# Designing a helical minibinder against PatD

A binder at this site on PatD, a cyanobacterial heterocyst frequency control protein, faces a mixed chemical problem. It has to cover hydrophobic side chains along a helical surface while accommodating the arginines, lysine and polar loops around them. The binding outcomes below rest on no affinity measurements; like the structures, they are predictions.

Target sequence: MLTENQVQTVELFQKMIADLDFTDRIELHQKIRSLQKFFQDEIQSIQSDEYQVHSVLVEINKQMRLLSMDGMFLQTARQANTIETRVKQIRDRIKLLAQYCLVILGTEPD

Starting binder, 92 residues: MEEEEREEEEEDEEEEDEDEKIALFAERVYLRLYELLEEKMKKLHKKGGSSSDYRKLRNKYGRLFDKFPEEVEEGDPESVDDFLKRIERIVE

A model of the two together, with the target as the first chain:
């Protein structure tokens, strides 16, 4: 069962995810690194009696690692096709992360 | 039997294609690493694992994965299982 503090922490994580934008890929990478640090410091340690919460935390961790890698390679990308592909991948991962956060928040009552 | 013709850097496009191959390989490795973790999570669940057990397992692999992104970029797709075994030994 998530505590009130844990719910607030997940909600902050959601806000950080929503704050990611694509106007400047250096800034995007910096925000992704901050998001990854926040995940490791505040989200990864969440306890719950529900297996589904831990299973979803694994999925979030996976997407965070892939997102961090995408951000790193986007910084060095030179060709338009490569940049487009990595931006699309980052957008897809952001959507998945947002969905997973909703699942964790929705499983709290159970 | 040397493939040095492919290693000659004649255009920036070849360098970026090589980086893209490394990125795809790294993605495959992470996907496989998380598949292993998910299998361990399922086995632990079937045995009646506790919240602490699940969190410890997630932390064990999460910290390890944070340390080794650079090691992944040198990888060969056919060596994914060897990389996984090395990761597990370091964690154990």
């Amino acid at each position: 069962m998530l505590t009130e503090n844990q719910v607030q922490t997940v909600e902050l994580f959601q806000k950080m995810i929503a704050d990611l934008d694509f106007t400047d890929r250096i800034e995007l990478h910096q925000k992704i690194r901050s998001l990854q640090k926040f995940f490791q410091d505040e989200i990864q340690s969440i306890q719950s009696d529900e297996y589904q919460v831990h299973s979803v935390l694994v999925e979030i961790n996976k997407q965070m690692r892939l997102l961090s890698m995408d951000g790193m390679f986007l910084q060095t990308a030179r060709q338009a096709n490569t940049i487009e592909t990595r931006v699309k991948q980052i957008r897809d991962r952001i959507k998945l992360l947002a969905q997973y956060c909703l699942v964790i928040l929705g499983t709290e009552p159970d | 039997m040397e493939e040095e013709e492919r290693e000659e850097e004649e255009e920036d496009e070849e360098e970026e294609d090589e980086d893209e191959k490394i990125a795809l390989f790294a993605e495959r490795v992470y996907l496989r690493l998380y598949e292993l973790l998910e299998e361990k999570m399922k086995k632990l669940h079937k045995k009646g694992g506790s919240s602490s057990d699940y969190r410890k397992l997630r932390n064990k692999y999460g910290r390890l994965f944070d340390k080794f992104p650079e090691e992944v970029e040198e990888g060969d797709p056919e060596s994914v299982d060897d990389f996984l075994k090395r990761i597990e030994r370091i964690v154990e």

In each round, a script mutated the incumbent, meaning the best binder so far.

## Round 1

The binder changed from E to I at position 15 and L to K at 37, both in helix 1. E15 had no steady contact, while L37 rested on target V58. The predicted outcome for engagement was a large loss, so the start remained the incumbent. No reliable pose emerged. Putting a charge against valine was plausibly costly, although neither mutation was tested alone.

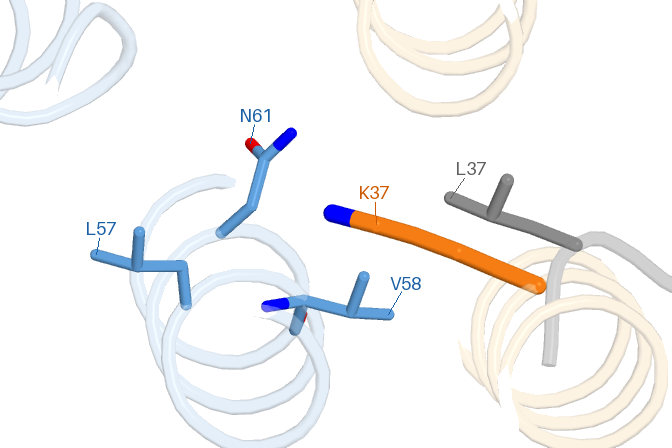
L to K at binder position 37, overlaid on the earlier pose near L57, V58 and N61, with the old side chain gray, the new one orange and target residues blue. In every panel, a dashed line is a polar contact in that particular model; the text counts only contacts that most of the models share.

## Round 2

The mutations were E to N at position 38 and D to Y at 66. E38 had paired with target K62 while lying near the like-charged E59, and D66 had paired with target R65. With these adopted, the binder was predicted to bind about as before, and the incumbent stayed. N38 hydrogen-bonded to target E59, while Y66 found no steady partner. Relief of repulsion may have offset the lost salt bridges.

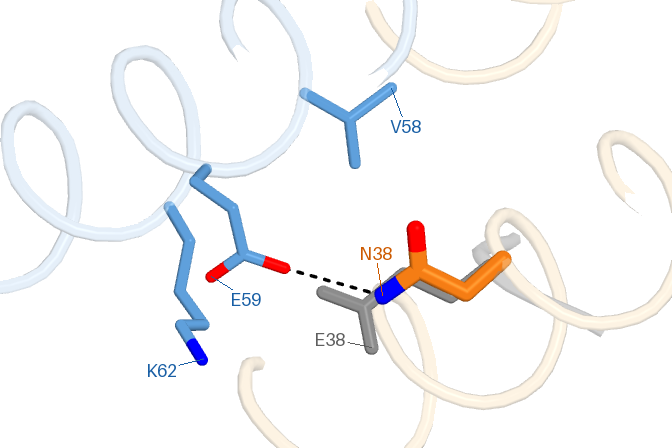
E to N at binder position 38, with target V58, E59 and K62.

## Round 3

In helix 2, Y went to H at position 54 and R to H at 55. Y54 had lain against target Y51 and H54, and R55 against S45 and Q47, hydrogen-bonding to the latter. The pair left the binder with similar predicted potency and was dropped. Both histidines kept the packing, suggesting that the missing Q47 bond mattered little.

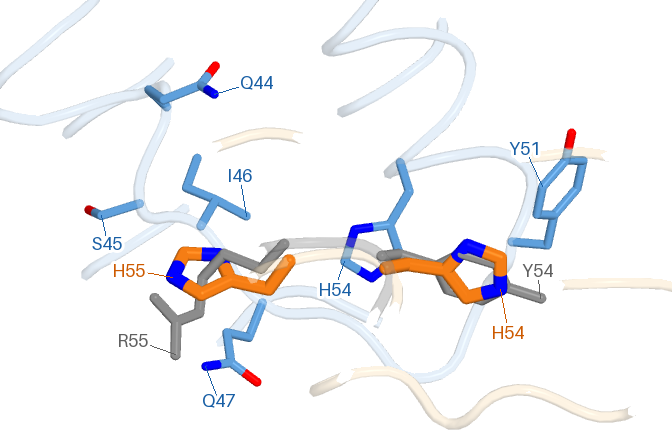
Y to H at binder position 54 and R to H at 55, with target S45, Q47, Y51 and H54.

## Round 4

Next came E to K at position 27 and Y to A at 34. E27 had touched target L66 and paired with R93; Y34 had covered target V58, N61, K62 and R65, hydrogen-bonding to N61. The computed outcome was essentially no change, leaving the incumbent in place. K27 reached target M69 but sat near the positive R93, and A34 touched only K62. The contacts don't readily explain this tolerance.

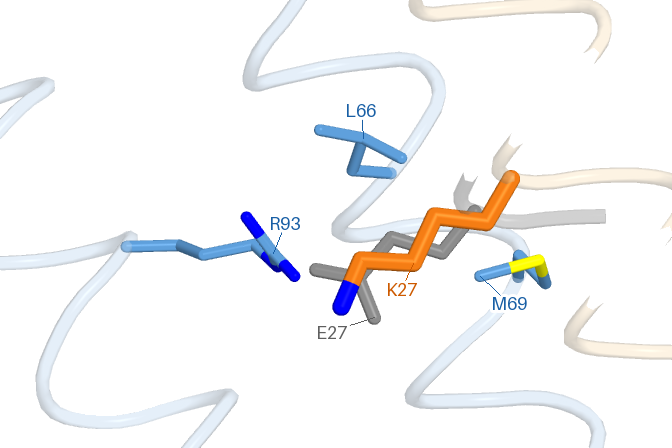
E to K at binder position 27, with target L66, M69 and R93.

## Round 5

A became F at position 23, and R became K at 58. A23 had touched target F73, while R58 hydrogen-bonded to target Q44, I46 and H54 and packed against H54, L57 and V58. The variant was expected to bind much as before and was not kept. F23 spread across target M69, D70, F73 and R86, while K58 retained only the H54 bond and V58 packing. Either the effects cancelled or both were small.

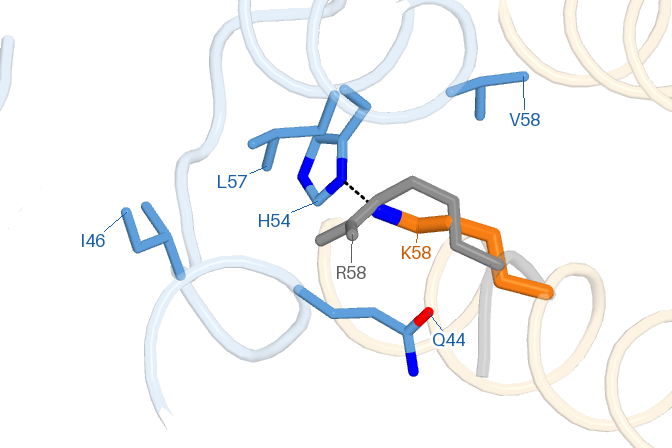
R to K at binder position 58, with target Q44, I46, H54, L57 and V58.

## Round 6

The mutations were E to D at position 16 and Y to H at 34. E16 had lain along target A77 to Q79, bonding to the backbone of R78 and Q79; Y34 sat over target V58, N61, K62 and R65. Together they made the binder more potent in prediction, and it became the incumbent.

D16 kept those backbone bonds and added one to target T82, while H34 bonded to target E59. Binder D19 also gained a bond to target T76. The shorter acid may fit this loop more closely, but credit cannot be split between the mutations.

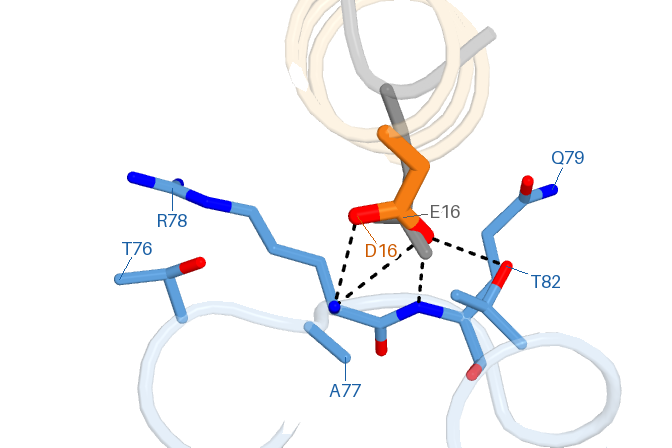
E to D at binder position 16, with target A77, R78, Q79 and T82.

## Round 7

D went to A at position 19 and L to F at 37. D19 had touched target F73 and bonded to T76, and L37 had contacted target V58. The modelled result was a loss of engagement, so both were discarded. A19 could not bond to T76. F37 reached target S55, but binder M41 lost contact with target H54 and V58. The missing bond, crowding by the ring, or both could be responsible.

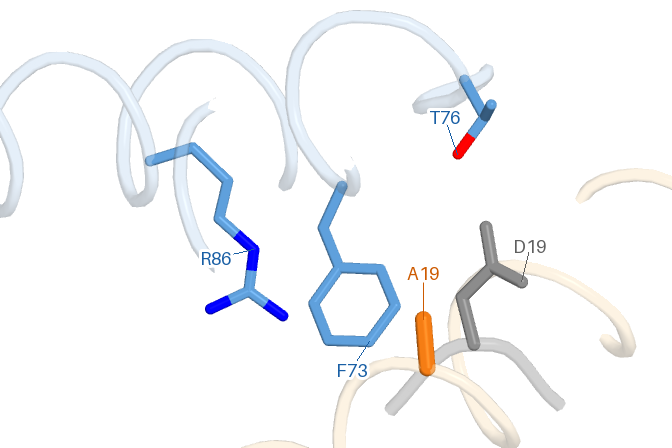
D to A at binder position 19, with target F73, T76 and R86.

## Round 8

This round changed E to Y at position 27 and G to N at 62. E27 had touched target L66, and the backbone of G62 had bonded to target R65. Predicted binding stayed about where it was, as did the incumbent. Y27 added packing on target M69 and a bond to D70, while N62 bonded to target Q40, N61 and R65. Such bonds may barely repay the cost of displacing water.

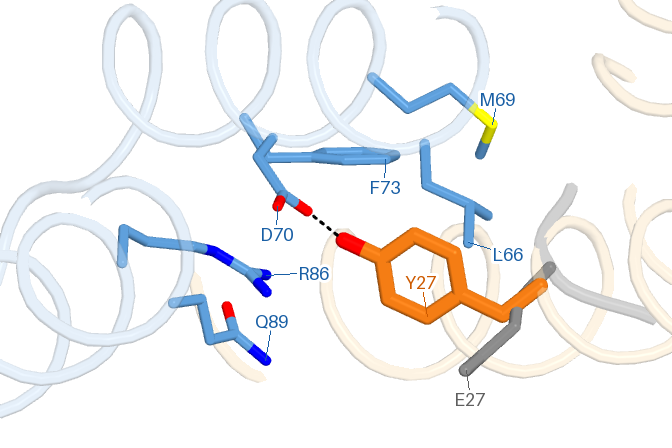
E to Y at binder position 27, with target L66, M69 and D70.

## Round 9

S became A at position 51, and R became L at 58. S51 had bonded to the backbone of target S48, and R58 to target Q44, I46 and H54. The mutations rendered the binder less potent by prediction and were rejected. Both new side chains only grazed the target. Neither can form hydrogen bonds, which probably left this polar patch poorly served.

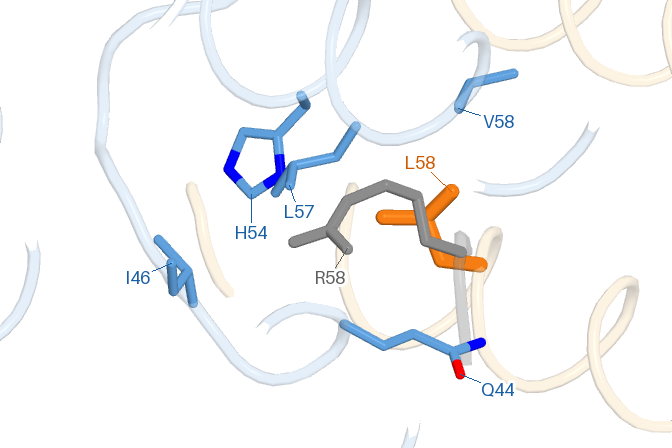
R to L at binder position 58, with target Q44, I46, H54, L57 and V58.

## Round 10

The mutations were L to V at position 36, which had no steady contact, and R to Q at 55, which had lain against target S45 and Q47. The predicted outcome was little change, and the incumbent held. V36 stayed out of the interface, while Q55 bonded to target Q47 and the S45 backbone. As with histidine, position 55 seemed permissive.

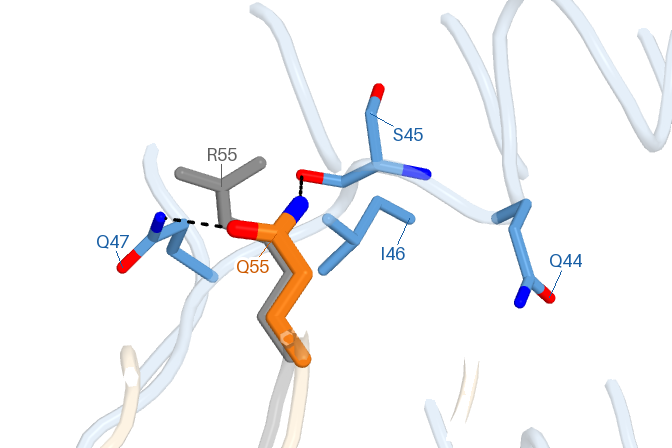
R to Q at binder position 55, with target S45 and Q47.

## Round 11

The binder changed from Y to M at position 30, H to F at 34, S to D at 51 and F to L at 65. On the target, Y30 had touched R65 and L66; H34 had touched V58 and K62 and bonded to E59; S51 had bonded to the S48 backbone; and F65 had rested on R65. With these adopted, the binder was predicted to bind more tightly and became the incumbent.

M30 extended to target M69, F34 covered V58, N61 and K62, and L65 stayed on R65. D51 kept the S48 bond and added one to target H54. Better hydrophobic fit and an extra polar anchor are both plausible contributors, though neither was isolated.

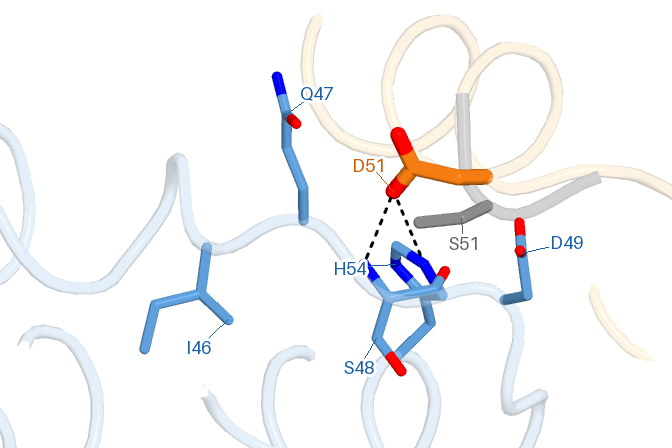
S to D at binder position 51, with target Q47, S48 and H54.

## Round 12

E went to F at position 15, F to W at 34, D to E at 51 and L to A at 65. On the target, E15 had touched R78; F34 had covered V58, N61 and K62; D51 had bonded to S48 and H54; and L65 had touched R65. The set left modelled potency about level and was not retained. F15 reached target T76, W34 bonded to the V58 backbone, and A65 still touched R65. E51 lost its hydrogen bonds, perhaps cancelling gains elsewhere.

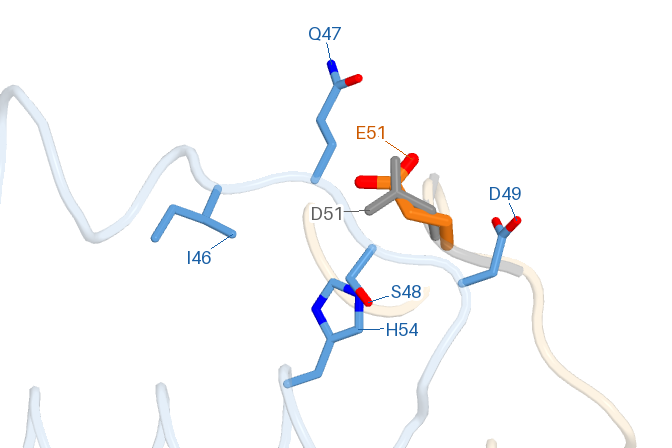
D to E at binder position 51, with target Q47, S48 and H54.

## Round 13

Y became F at position 54, and R became K at 58. Y54 had packed against target Y51 and H54, while R58 bonded to target Q44 and H54 and touched L57 and V58. The computed outcome was an improvement, giving a new incumbent.

F54 kept the ring packing, and K58 kept the H54 bond and V58 contact while releasing Q44. Far along the interface, binder E15 gained a salt bridge to target R78. The local contacts don't explain the gain, and K58 had brought none in round 5, where its companions differed.

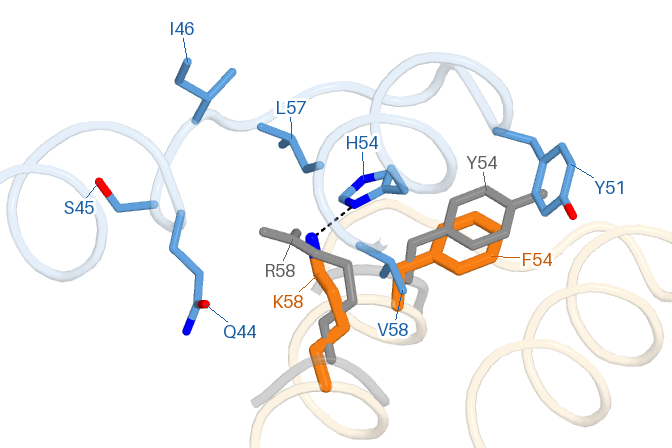
Y to F at binder position 54 and R to K at 58, with target Q44, Y51, H54 and V58.

## Round 14

The mutations were D to Q at position 12, M to R at 30, D to Y at 51 and F to E at 54. On the target, D12 had paired with R78; M30 had covered R65, L66 and M69; D51 had bonded to S48, D49 and H54; and F54 had contacted Y51 and H54. The variant was expected to bind far more loosely and was discarded. It had no dependable pose. Removing polar anchors while putting charges on hydrophobic patches was probably too much, but no single culprit can be named.

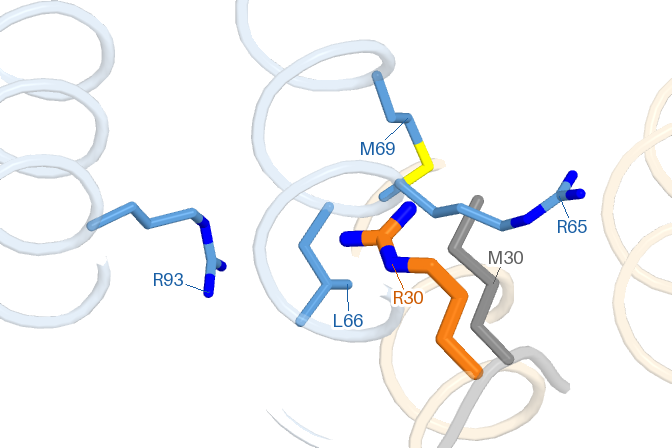
M to R at binder position 30, overlaid on the earlier pose near target R65, L66, M69 and R93.

## Round 15

L went to D at position 31 and G to N at 62. L31 had packed against target K62, and G62 had just brushed target R65. The pair lowered predicted potency, so the incumbent stayed. D31 formed a salt bridge with target K62, but binder E38 lost its own. N62 bonded to target Q44, N61 and R65. Since N62 was tolerated in round 8, D31 is the likelier liability, perhaps because it gave up packing merely to swap salt bridges.

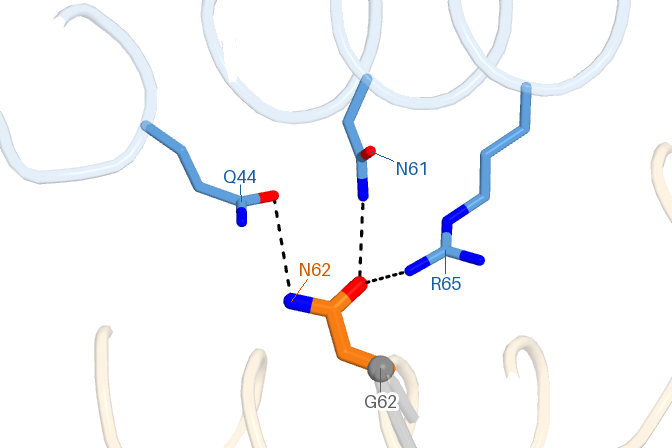
G to N at binder position 62, with target Q44, N61 and R65.

## Round 16

E became K at position 13, and M became Y at 30. E13 had touched target Q79, and M30 target R65, L66 and M69. The predicted outcome was a loss, and neither was kept. Both retained their partners, though binder L65 lost target R65. Lysine near target R78 or a stiffer ring at 30 might have hurt, but the contacts don't settle it.

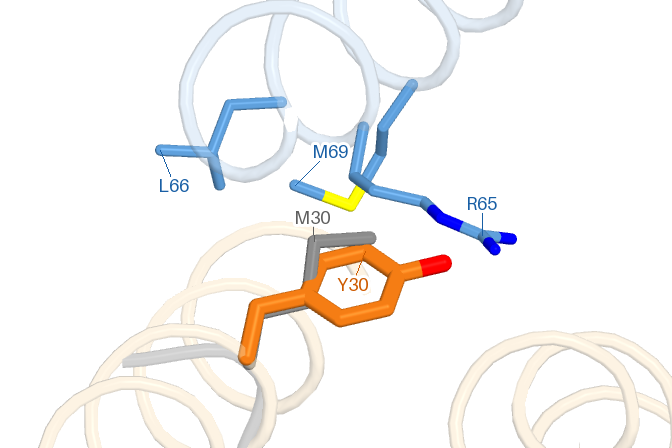
M to Y at binder position 30, with target R65, L66 and M69.

## What PatD wants from a binder

The best design came from round 13 and carried D16, M30, F34, D51, F54, K58 and L65. Its predicted binding was far better than the start's, with a confidently modelled interface.

Final binder: MEEEEREEEEEDEEEDDEDEKIALFAERVMLRLFELLEEKMKKLHKKGGSDSDFRKLKNKYGRLLDKFPEEVEEGDPESVDDFLKRIERIVE

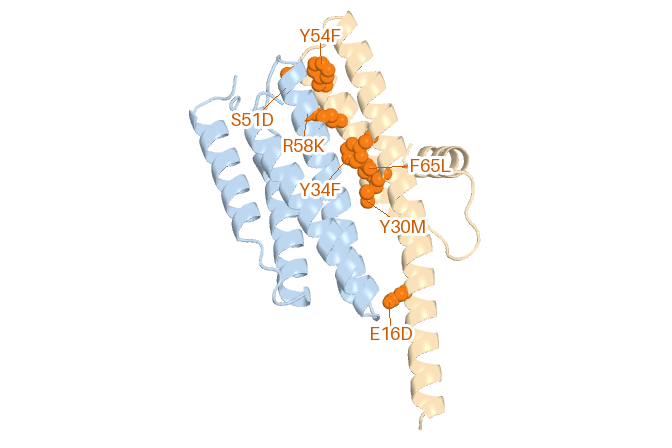
The final complex, with the target pale blue, the binder pale orange and side chains differing from the start as orange spheres.

The predictions favor an acidic start to helix 1: binder D12 and E15 against target R78, D16 against the R78–Q79 backbone and T82, and D19 against T76. Further along, they favor hydrophobic side chains, with binder I22 and A23 on target F73, M30 on L66 and M69, L31 on K62, and F34, L37 and M41 around V58. On helix 2, they favor a ring at 54 against target Y51 and H54, with a short acid at 51 and lysine at 58 both bonding to H54. Binder positions 27 and 55 appeared permissive, and 34 accepted a wide range of sizes.

The predictions disfavored variants that put charges at binder positions 30, 31, 37 or 54, or removed hydrogen bonding at 19 or at 51 and 58 together. Extra contacts alone often brought no predicted gain. Because mutations always came in groups, these preferences for individual positions remain inferences.